Student: Which surface of the target does this nanobody cover?

Tutor: A patch of helices and a connecting loop on a glutathione transferase from Aculeata, mixing charged side chains with exposed leucines. All structures and binding outcomes here are computed, with no affinity measurements behind them.

Student: These are the sequences, numbered sequentially rather than by an antibody scheme.

Target: MPLNIHDIRHKIAAFHYEEDEKVKTAKRKAAEETLPFILERLDQQVKENDGYFYDGTLSWADLTFVALLDYLNFMYKSDLIENYENLKLLEKKVLLLPKIKNWIERRPVSEF

Starting nanobody: EVQLVESGGGLVQAGGSLRLSCVASGIILGFHMMAWYRQPPGNERDWVATIYRDELEYADSVKGRFTVSRDNAKNTLYLQMNSLEPEDTATYYCWDVHGNIWGQGTLVTVSS

Predicted starting complex, target first:
């Protein structure tokens, strides 16, 4: 698991669960200022490792990132990786894997 | 809860046109890889088209006749079908690749 993905989740959760609208807005703004730094580092890491987070090959880090990203985009209400080409290529690659496609097609519908 | 609801199917003469809609709830449709599939009577589901962000792909059998589009404000995916042929007769489904969620389908019948 890339350490930076945990930081992304933490920053989004901090505002998502905030009930005070002024505090929530401030926390969202802080996340908006910090998240690009984290995402740029993750994007560069994928670029430098031949399209994966580690060692030029598919790993649990890649699968976990793609799974978590769907949840994070929903909470954030915005596309976290819109501007990060290597992360988008990784997401597409994971979604089209035969093993993942078969798993997705067979799994029961469940809460996210 | 994620739901996909297709509509717009019906009976149309060869050479005609139809526009199918797929209204999504529980996801932000523009962040997901989405696909159109169709199932001719008595046959397997066939891939028709995929949209991933702004990238579109089409099956050879429908290129130039079918167009996929998305309205993010309405969270709706469209399939514009032109120059319909009797072999386009099928139940058409939209599919959320990320969540492995299918709609109930909408029947298109093309008469000769």
């Amino acid at each position: 698991m890339p350490l930076n993905i945990h930081d992304i989740r933490h920053k989004i959760a901090a505002f998502h669960y905030e009930e005070d609208e002024k505090v929530k807005t401030a926390k969202r703004k802080a996340a908006e200022e910090t998240l690009p730094f984290i995402l740029e580092r993750l994007d560069q890491q994928v670029k430098e490792n031949d399209g994966y987070f580690y060692d030029g090959t598919l790993s649990w880090a890649d699968l976990t990132f793609v799974a978590l990203l769907d949840y994070l985009n929903f909470m954030y209400k915005s596309d976290l990786i819109e501007n990060y080409e290597n992360l988008k290529l990784l997401e597409k690659k994971v979604l089209l894997l035969p093993k993942i496609k078969n798993w997705i097609e067979r799994r029961p519908v469940s809460e996210f | 809860e994620v739901q996909l609801v297709e509509s717009g199917g019906g009976l149309v003469q060869a050479g005609g046109s139809l526009r199918l809609s797929c209204v999504a709830s529980g996801i932000i449709l523009g962040f997901h890889m989405m696909a159109w599939y169709r199932q001719p009577p008595g046959n397997e589901r066939d891939w028709v088209a995929t949209i991933y962000r702004d990238e579109l792909e089409y099956a050879d059998s429908v290129k130039g006749r079918f167009t996929v589009s998305r309205d993010n404000a309405k969270n709706t995916l469209y399939l514009q079908m032109n120059s319909l042929e009797p072999e386009d007769t099928a139940t058409y489904y939209c599919w959320d690749v990320h969540g492995n969620i299918w709609g109930q389908g909408t029947l298109v019948t093309v008469s000769s």

The best design so far is the reference, initially this one. In p.Gly26Ala/p.Phe31Ser/p.Ile101Gly, binder Gly26 grazes target Phe74, Phe31 lies against target Asn73, Lys77, Ser78 and Asp79, and Ile101 has no lasting contact. Is the mutant better, worse or the same?

Tutor: Far worse, by prediction, with no reliable pose. Losing the ring at 31 is a plausible cause, but the mutations aren't separated.

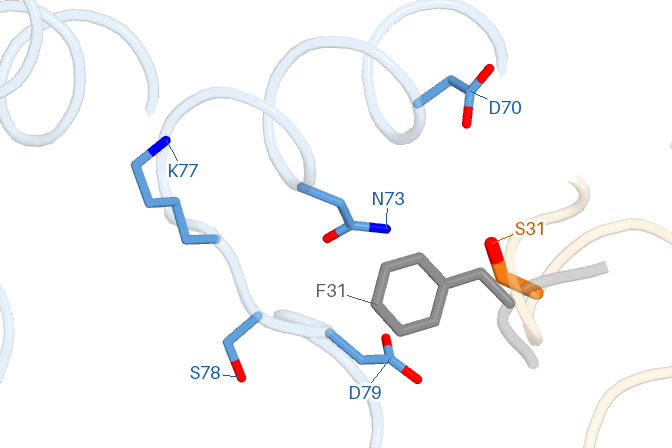
Binder p.Phe31Ser near target Asn73, Lys77, Ser78 and Asp79, with the old side chain gray, the new one orange and target residues blue. These views use one predicted model apiece and draw its polar contacts as dashes; the description keeps to bonds found in a majority of the models.

Student: Take p.Ile28Lys/p.Trp95His/p.Asn100Val. The old residues touch target Lys77, Lys101 (faintly) and Glu105, respectively. Is this a stronger binder?

Tutor: No, it's predicted to be much weaker and has no clear placement. Lys28 might repel target Lys77, or removing Trp95 might unsettle the nanobody's CDR3 loop.

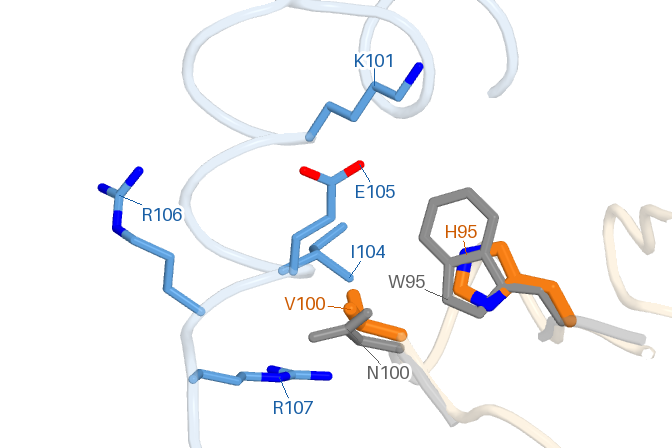
Binder p.Trp95His/p.Asn100Val laid onto the reference pose, near target Lys101 and Glu105.

Student: Binder His98 contacts target Asp70 and Leu95 and hydrogen-bonds to Glu91. If the reference acquires p.His98Lys, which way would binding move?

Tutor: Sharply downward, most likely; no convincing complex emerges. Despite the nearby acids, a long, charged side chain may fit poorly beside target Leu95.

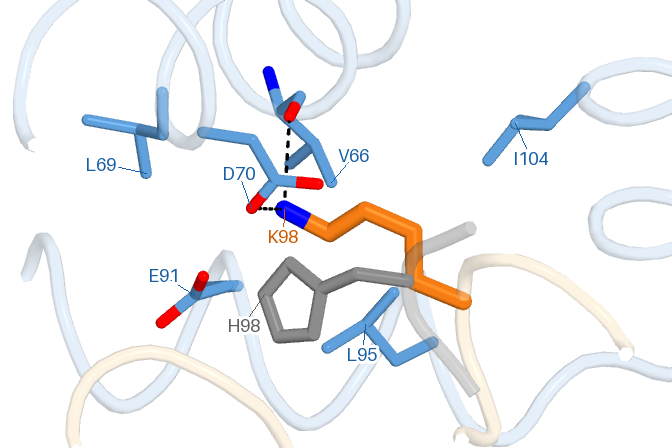
Binder p.His98Lys among target Asp70, Glu91 and Leu95.

Student: Binder Gly99 makes no consistent contact. Does p.Gly99Arg weaken or strengthen the association?

Tutor: It strengthens it in the model. Arg99 rests against target Asp70 and forms a salt bridge, probably adding an attraction that glycine cannot offer. This becomes the reference.

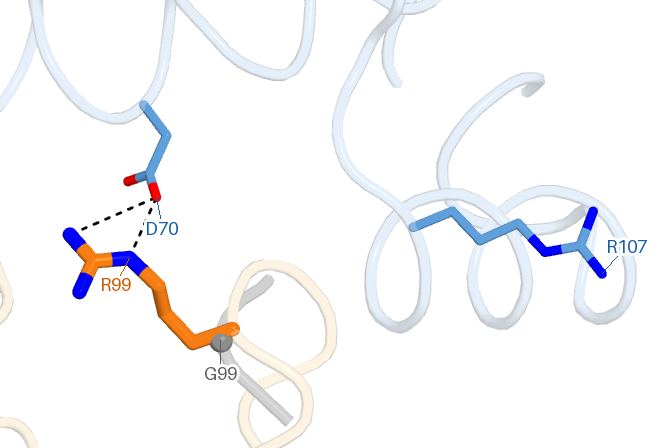
Binder p.Gly99Arg with target Asp70 and Arg107.

Student: Binder Tyr52 leans on target Glu91 and Lys92, hydrogen-bonding to Glu91 and the Lys88 backbone. Binder Glu55 forms a salt bridge with Lys92. Is p.Tyr52Ile/p.Glu55Gln better, worse or the same?

Tutor: Predicted far worse, without a dependable pose. Isoleucine cannot make those hydrogen bonds and glutamine lacks the charge, so either loss could matter.

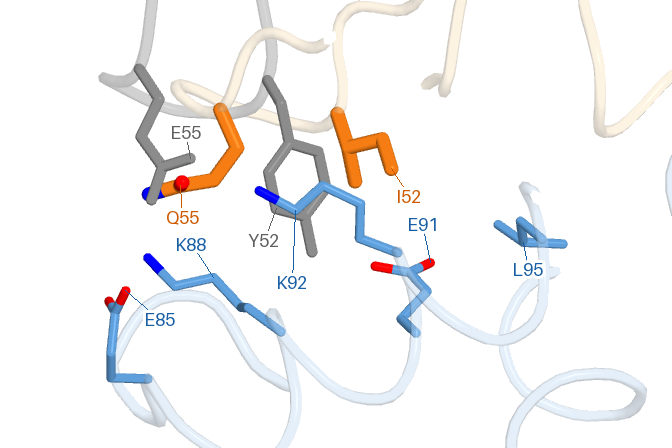
Binder p.Tyr52Ile/p.Glu55Gln near target Lys88, Glu91 and Lys92.

Student: Binder Val97 touches target Leu95 and Lys101. Does p.Val97Arg make a stronger binder?

Tutor: No, it's expected to bind about as well. Arg97 keeps touching Leu95 and hydrogen-bonds to its backbone, but binder Met33 loses contact with target Lys92. Gains and losses may cancel, and the reference stays.

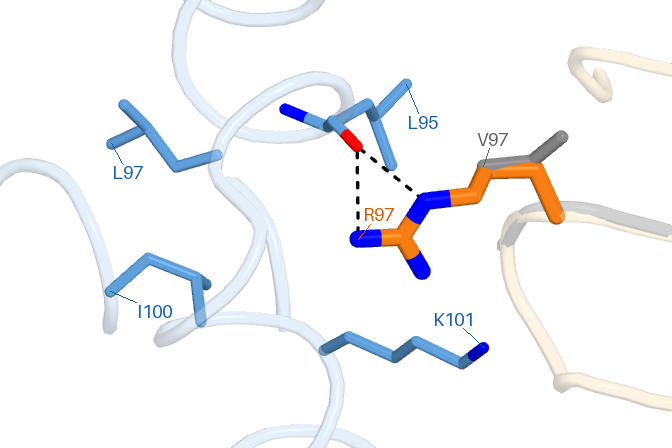
Binder p.Val97Arg beside target Leu95 and Lys101.

Student: Consider p.Gly26Tyr/p.Tyr52Asp/p.Arg53Lys. Gly26 and Tyr52 sit as before, while binder Arg53 bridges target Asp79 and Glu91 and touches Ile81 and Lys88. Where would binding move?

Tutor: Steeply downward, by prediction, with the placement uncertain. Asp52 could repel target Glu91, and lysine may not span two acids as arginine does.

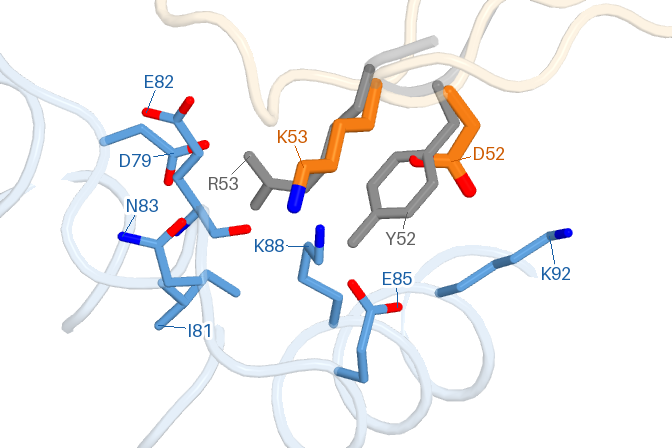
Binder p.Tyr52Asp/p.Arg53Lys laid onto the reference pose, near target Asp79, Ile81, Lys88 and Lys92.

Student: In p.Leu29Ile/p.His32Arg/p.Val97Ile, binder Leu29 has no stable contact, His32 hydrogen-bonds to target Asp70, and Val97 touches target Leu95 and Lys101. Does this weaken or strengthen the association?

Tutor: Neither, as modelled. Arg32 gains a salt bridge to Asp70, Ile97 only brushes Leu95, and Ile29 stays uninvolved. The pose shifts, costing contacts with target Phe74, Lys77 and Asp70, which may offset the bridge. The reference stands.

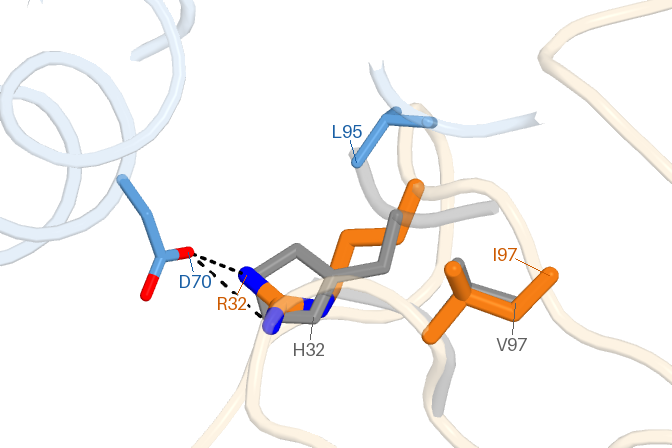
Binder p.His32Arg/p.Val97Ile with target Asp70 and Leu95, the old binder laid onto the new pose.

Student: What about p.Val97Arg/p.His98Gln, replacing the valine beside target Leu95 and the histidine bonded to target Glu91? Better, worse or the same?

Tutor: Predicted better, making it the reference. Arg97 hydrogen-bonds to the backbone of target Leu95 and Leu97 and touches Ile100. Gln98 and binder Tyr52 both contact Leu95, though the Glu91 bond at 98 and a little packing elsewhere are lost. Since p.Val97Arg alone changes little, Gln98 seems to make the difference, perhaps only alongside Arg97.

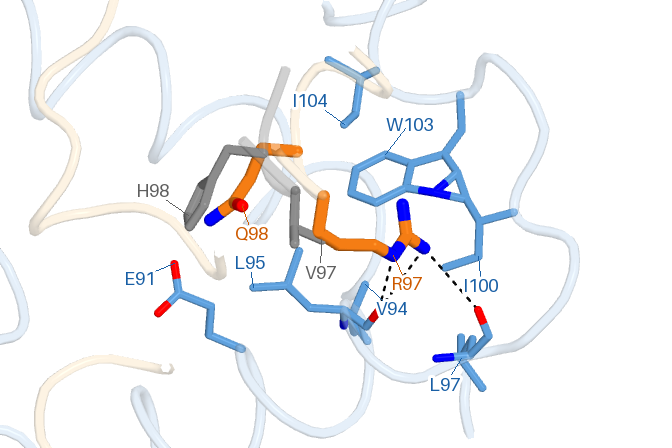
Binder p.Val97Arg/p.His98Gln near target Glu91, Leu95, Leu97 and Ile100.

Student: Then p.Tyr52Ala/p.Arg97Tyr/p.Arg99Lys. Tyr52 and Arg97 have those contacts, and Arg99 pairs with target Asp70, close to the like-charged Arg107. Is it a stronger binder?

Tutor: No, far weaker in the prediction, which finds no trustworthy pose. Alanine removes Tyr52's ring and hydroxyl, a likely cost, though the other mutations may contribute.

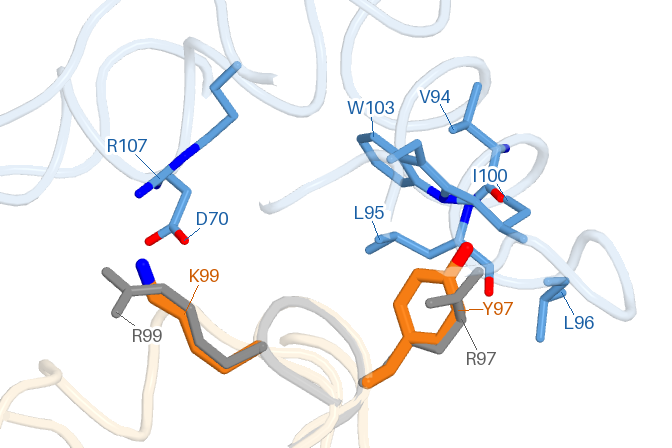
Binder p.Arg97Tyr/p.Arg99Lys laid onto the reference pose, near target Asp70, Leu95 and Arg107.

Student: Binder Arg53 pairs with target Asp79 and Glu91, and Glu55 with target Lys92. Which way would p.Arg53Lys/p.Glu55Lys move binding?

Tutor: Far downward, most likely, and the pose is unresolved. Lys55 would face another positive charge, while Lys53 may hold the two acids less well.

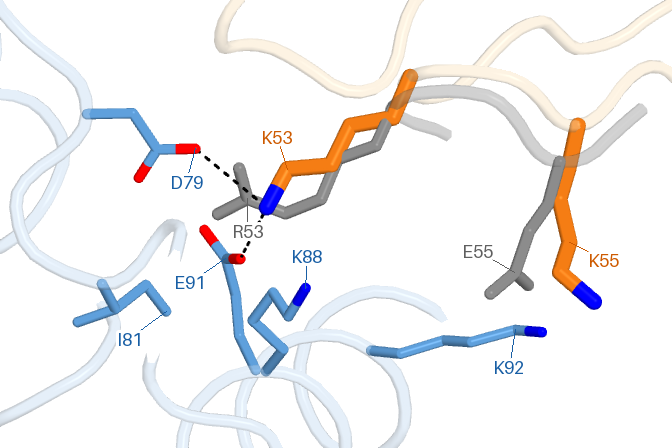
Binder p.Arg53Lys/p.Glu55Lys near target Asp79, Glu91 and Lys92.

Student: Binder Phe31 covers target Asn73 and the Lys77 to Asp79 loop, and Tyr52 engages target Lys88, Glu91, Lys92 and Leu95. Does p.Phe31Tyr/p.Tyr52Leu weaken or strengthen the association?

Tutor: The model says it weakens it. Tyr31 keeps its contacts and adds hydrogen bonds to the loop's backbone, but Leu52 touches only Lys92. The loss at 52 probably outweighs any gain at 31.

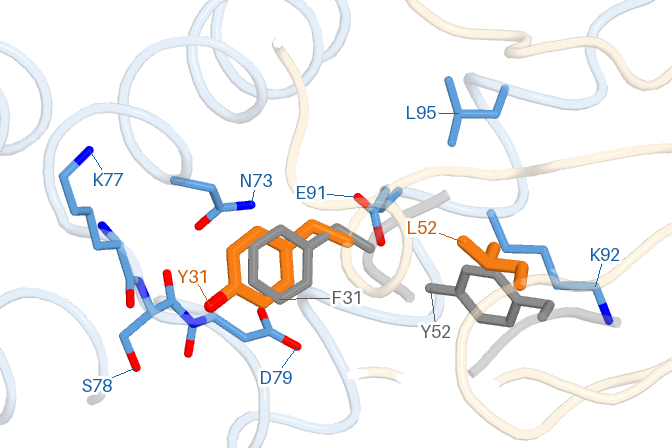
Binder p.Phe31Tyr/p.Tyr52Leu with target Lys77, Ser78, Asp79, Glu91 and Lys92.

Student: In p.Gly26Gln/p.Phe31Trp/p.Arg97Tyr, Gly26 skims target Phe74, Phe31 covers that same loop, and Arg97 bonds to the backbone of target Leu95 and Leu97. Better, worse or the same?

Tutor: Better, as computed, so all three carry into the reference. Trp31 lies against target Asn73, Ser78 and Asp79, Tyr97 against Leu95 and Leu96, and Gln26 has no lasting contact. Binder Met33 regains Lys92 and Gln98 hydrogen-bonds to Glu91, while Tyr52 loses Leu95. The rings may cover their patches well, but no mutation can be credited individually.

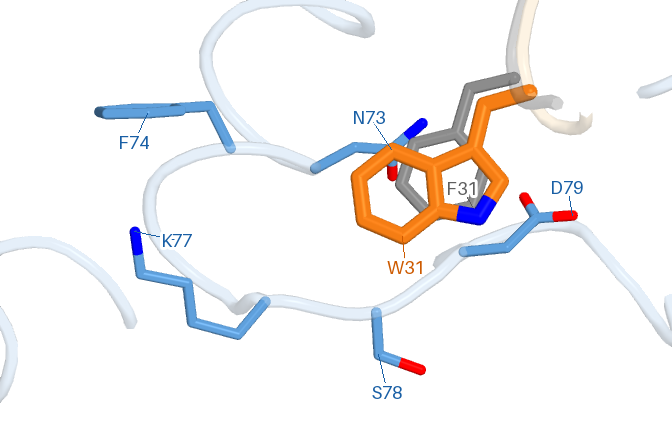
Binder p.Phe31Trp with target Asn73, Lys77, Ser78 and Asp79.

Student: With Tyr97 on those leucines and Arg99 paired with target Asp70, is p.Tyr97Ile/p.Arg99Asn a stronger binder?

Tutor: No, it's predicted to be much weaker, with no credible placement. Asparagine cannot form the salt bridge, and isoleucine may cover less of the leucines.

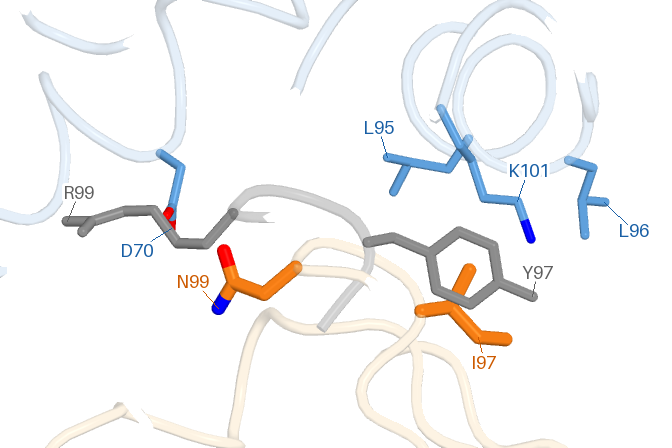
Binder p.Tyr97Ile/p.Arg99Asn near target Asp70, Leu95 and Leu96.

Student: Suppose the reference acquires p.Trp31Phe/p.His32Ser/p.Tyr97Trp, altering the ring beside target Asn73, the hydrogen bond to Asp70 and the ring on the leucines. Where does binding go?

Tutor: Well downward, most likely; the pose is undetermined. Phe31 serves in earlier references, so suspicion falls more on the short Ser32 or bulky Trp97.

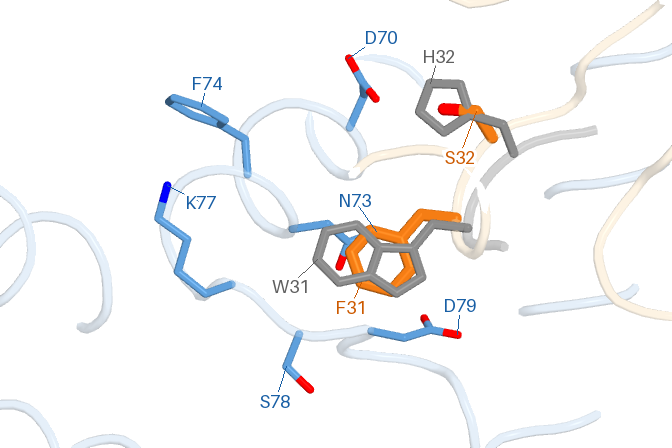
Binder p.Trp31Phe/p.His32Ser near target Asp70, Asn73 and Asp79.

Student: And p.Tyr97Trp/p.Arg99Lys, at the contacts with the target's leucines and Asp70? Does it weaken or strengthen the association?

Tutor: It weakens it greatly, by prediction. Yet Trp97 keeps both leucines, adds target Ile100 and Lys101 and bonds to the Leu95 backbone, and Lys99 retains the salt bridge. Lys99 doesn't nestle against Asp70, Met33 loses Lys92 and Gln98 loses its Glu91 bond, but the contacts hardly explain so large a drop.

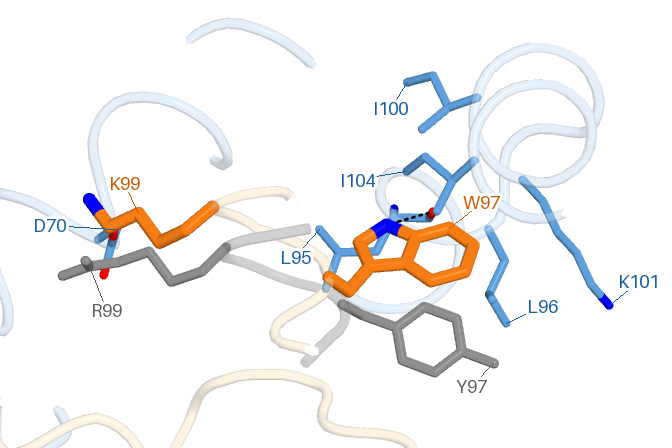
Binder p.Tyr97Trp/p.Arg99Lys with target Asp70, Leu95, Leu96, Ile100 and Lys101.

Student: Binder Met33 rests on target Lys92, Leu95 and Leu96. Is p.Met33Leu better, worse or the same?

Tutor: Predicted far worse. Leu33 makes no steady contact and the pose shifts, separating binder Tyr52 from the Lys88 backbone, Tyr97 from Leu96 and Gln98 from Glu91. Methionine's flexible, unbranched chain probably reaches where leucine cannot.

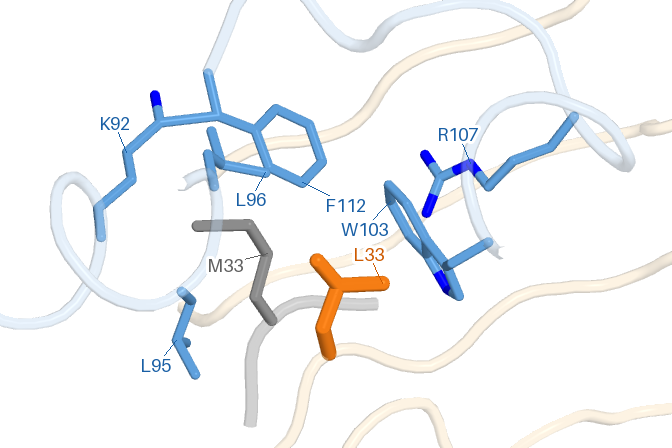
Binder p.Met33Leu near target Lys92, Leu95 and Leu96.

Student: Binder Tyr52 engages target Lys88, Glu91 and Lys92, and Arg99 holds target Asp70. Is p.Tyr52Gln/p.Arg99Lys a stronger binder?

Tutor: No, the computed binding is far weaker. Gln52 keeps only a hydrogen bond to Glu91 and Lys99 only the salt bridge, while the pose shifts and Gln98 loses its Glu91 bond. Polar links alone apparently don't replace the lost packing.

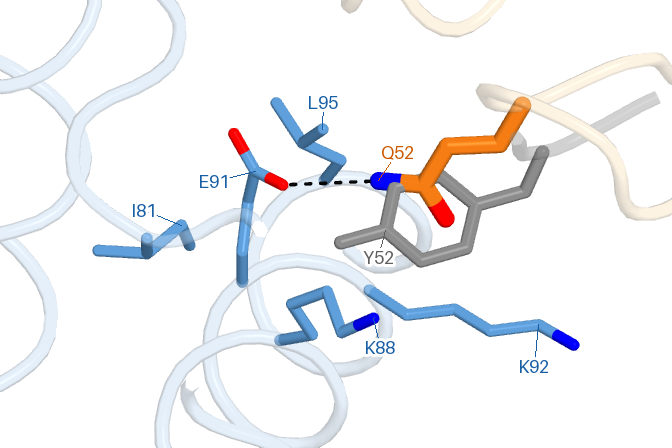
Binder p.Tyr52Gln near target Lys88, Glu91 and Lys92.

Student: Which design comes out best overall?

Tutor: The one carrying p.Gly26Gln/p.Phe31Trp/p.Val97Tyr/p.His98Gln/p.Gly99Arg. It is predicted to bind far better than the start, with moderate confidence in its interface.

Final nanobody: EVQLVESGGGLVQAGGSLRLSCVASQIILGWHMMAWYRQPPGNERDWVATIYRDELEYADSVKGRFTVSRDNAKNTLYLQMNSLEPEDTATYYCWDYQRNIWGQGTLVTVSS

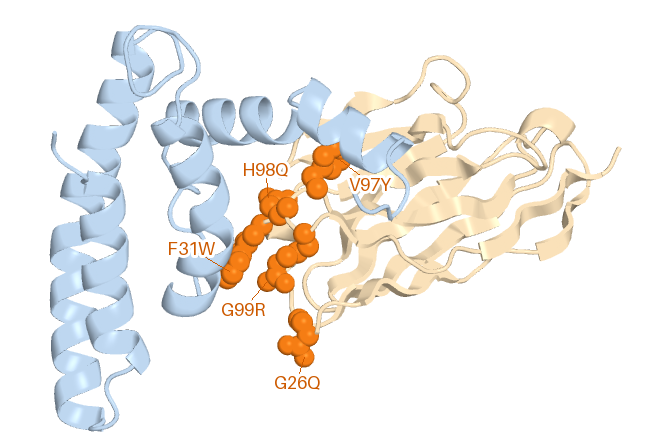
The whole final complex, target pale blue and binder pale orange, with side chains that differ from the start as orange spheres.

Student: So what does this target want from a binder?

Tutor: The predictions favor flexible methionine at binder position 33 against target Lys92, Leu95 and Leu96, and arginine at 99 against Asp70, both supported by single mutations. They favor keeping Tyr52, Arg53 and Glu55 to match target Asp79, Lys88, Glu91 and Lys92. Every mutant replacing Tyr52 fares worse, though each carries other mutations.

They also favor an aromatic ring at 31 over the target's loop, a hydrogen-bond donor at 32 that reaches Asp70, and neutral glutamine at 98 by Glu91. Position 97 is more tolerant, with tyrosine on the leucines in the best design. They argue against Leu33 and Lys98 and, less directly, against lysine at 53, 55 or 99 and tryptophan at 97. Avoid trading this fit for extra contacts, which alone don't ensure better predicted binding.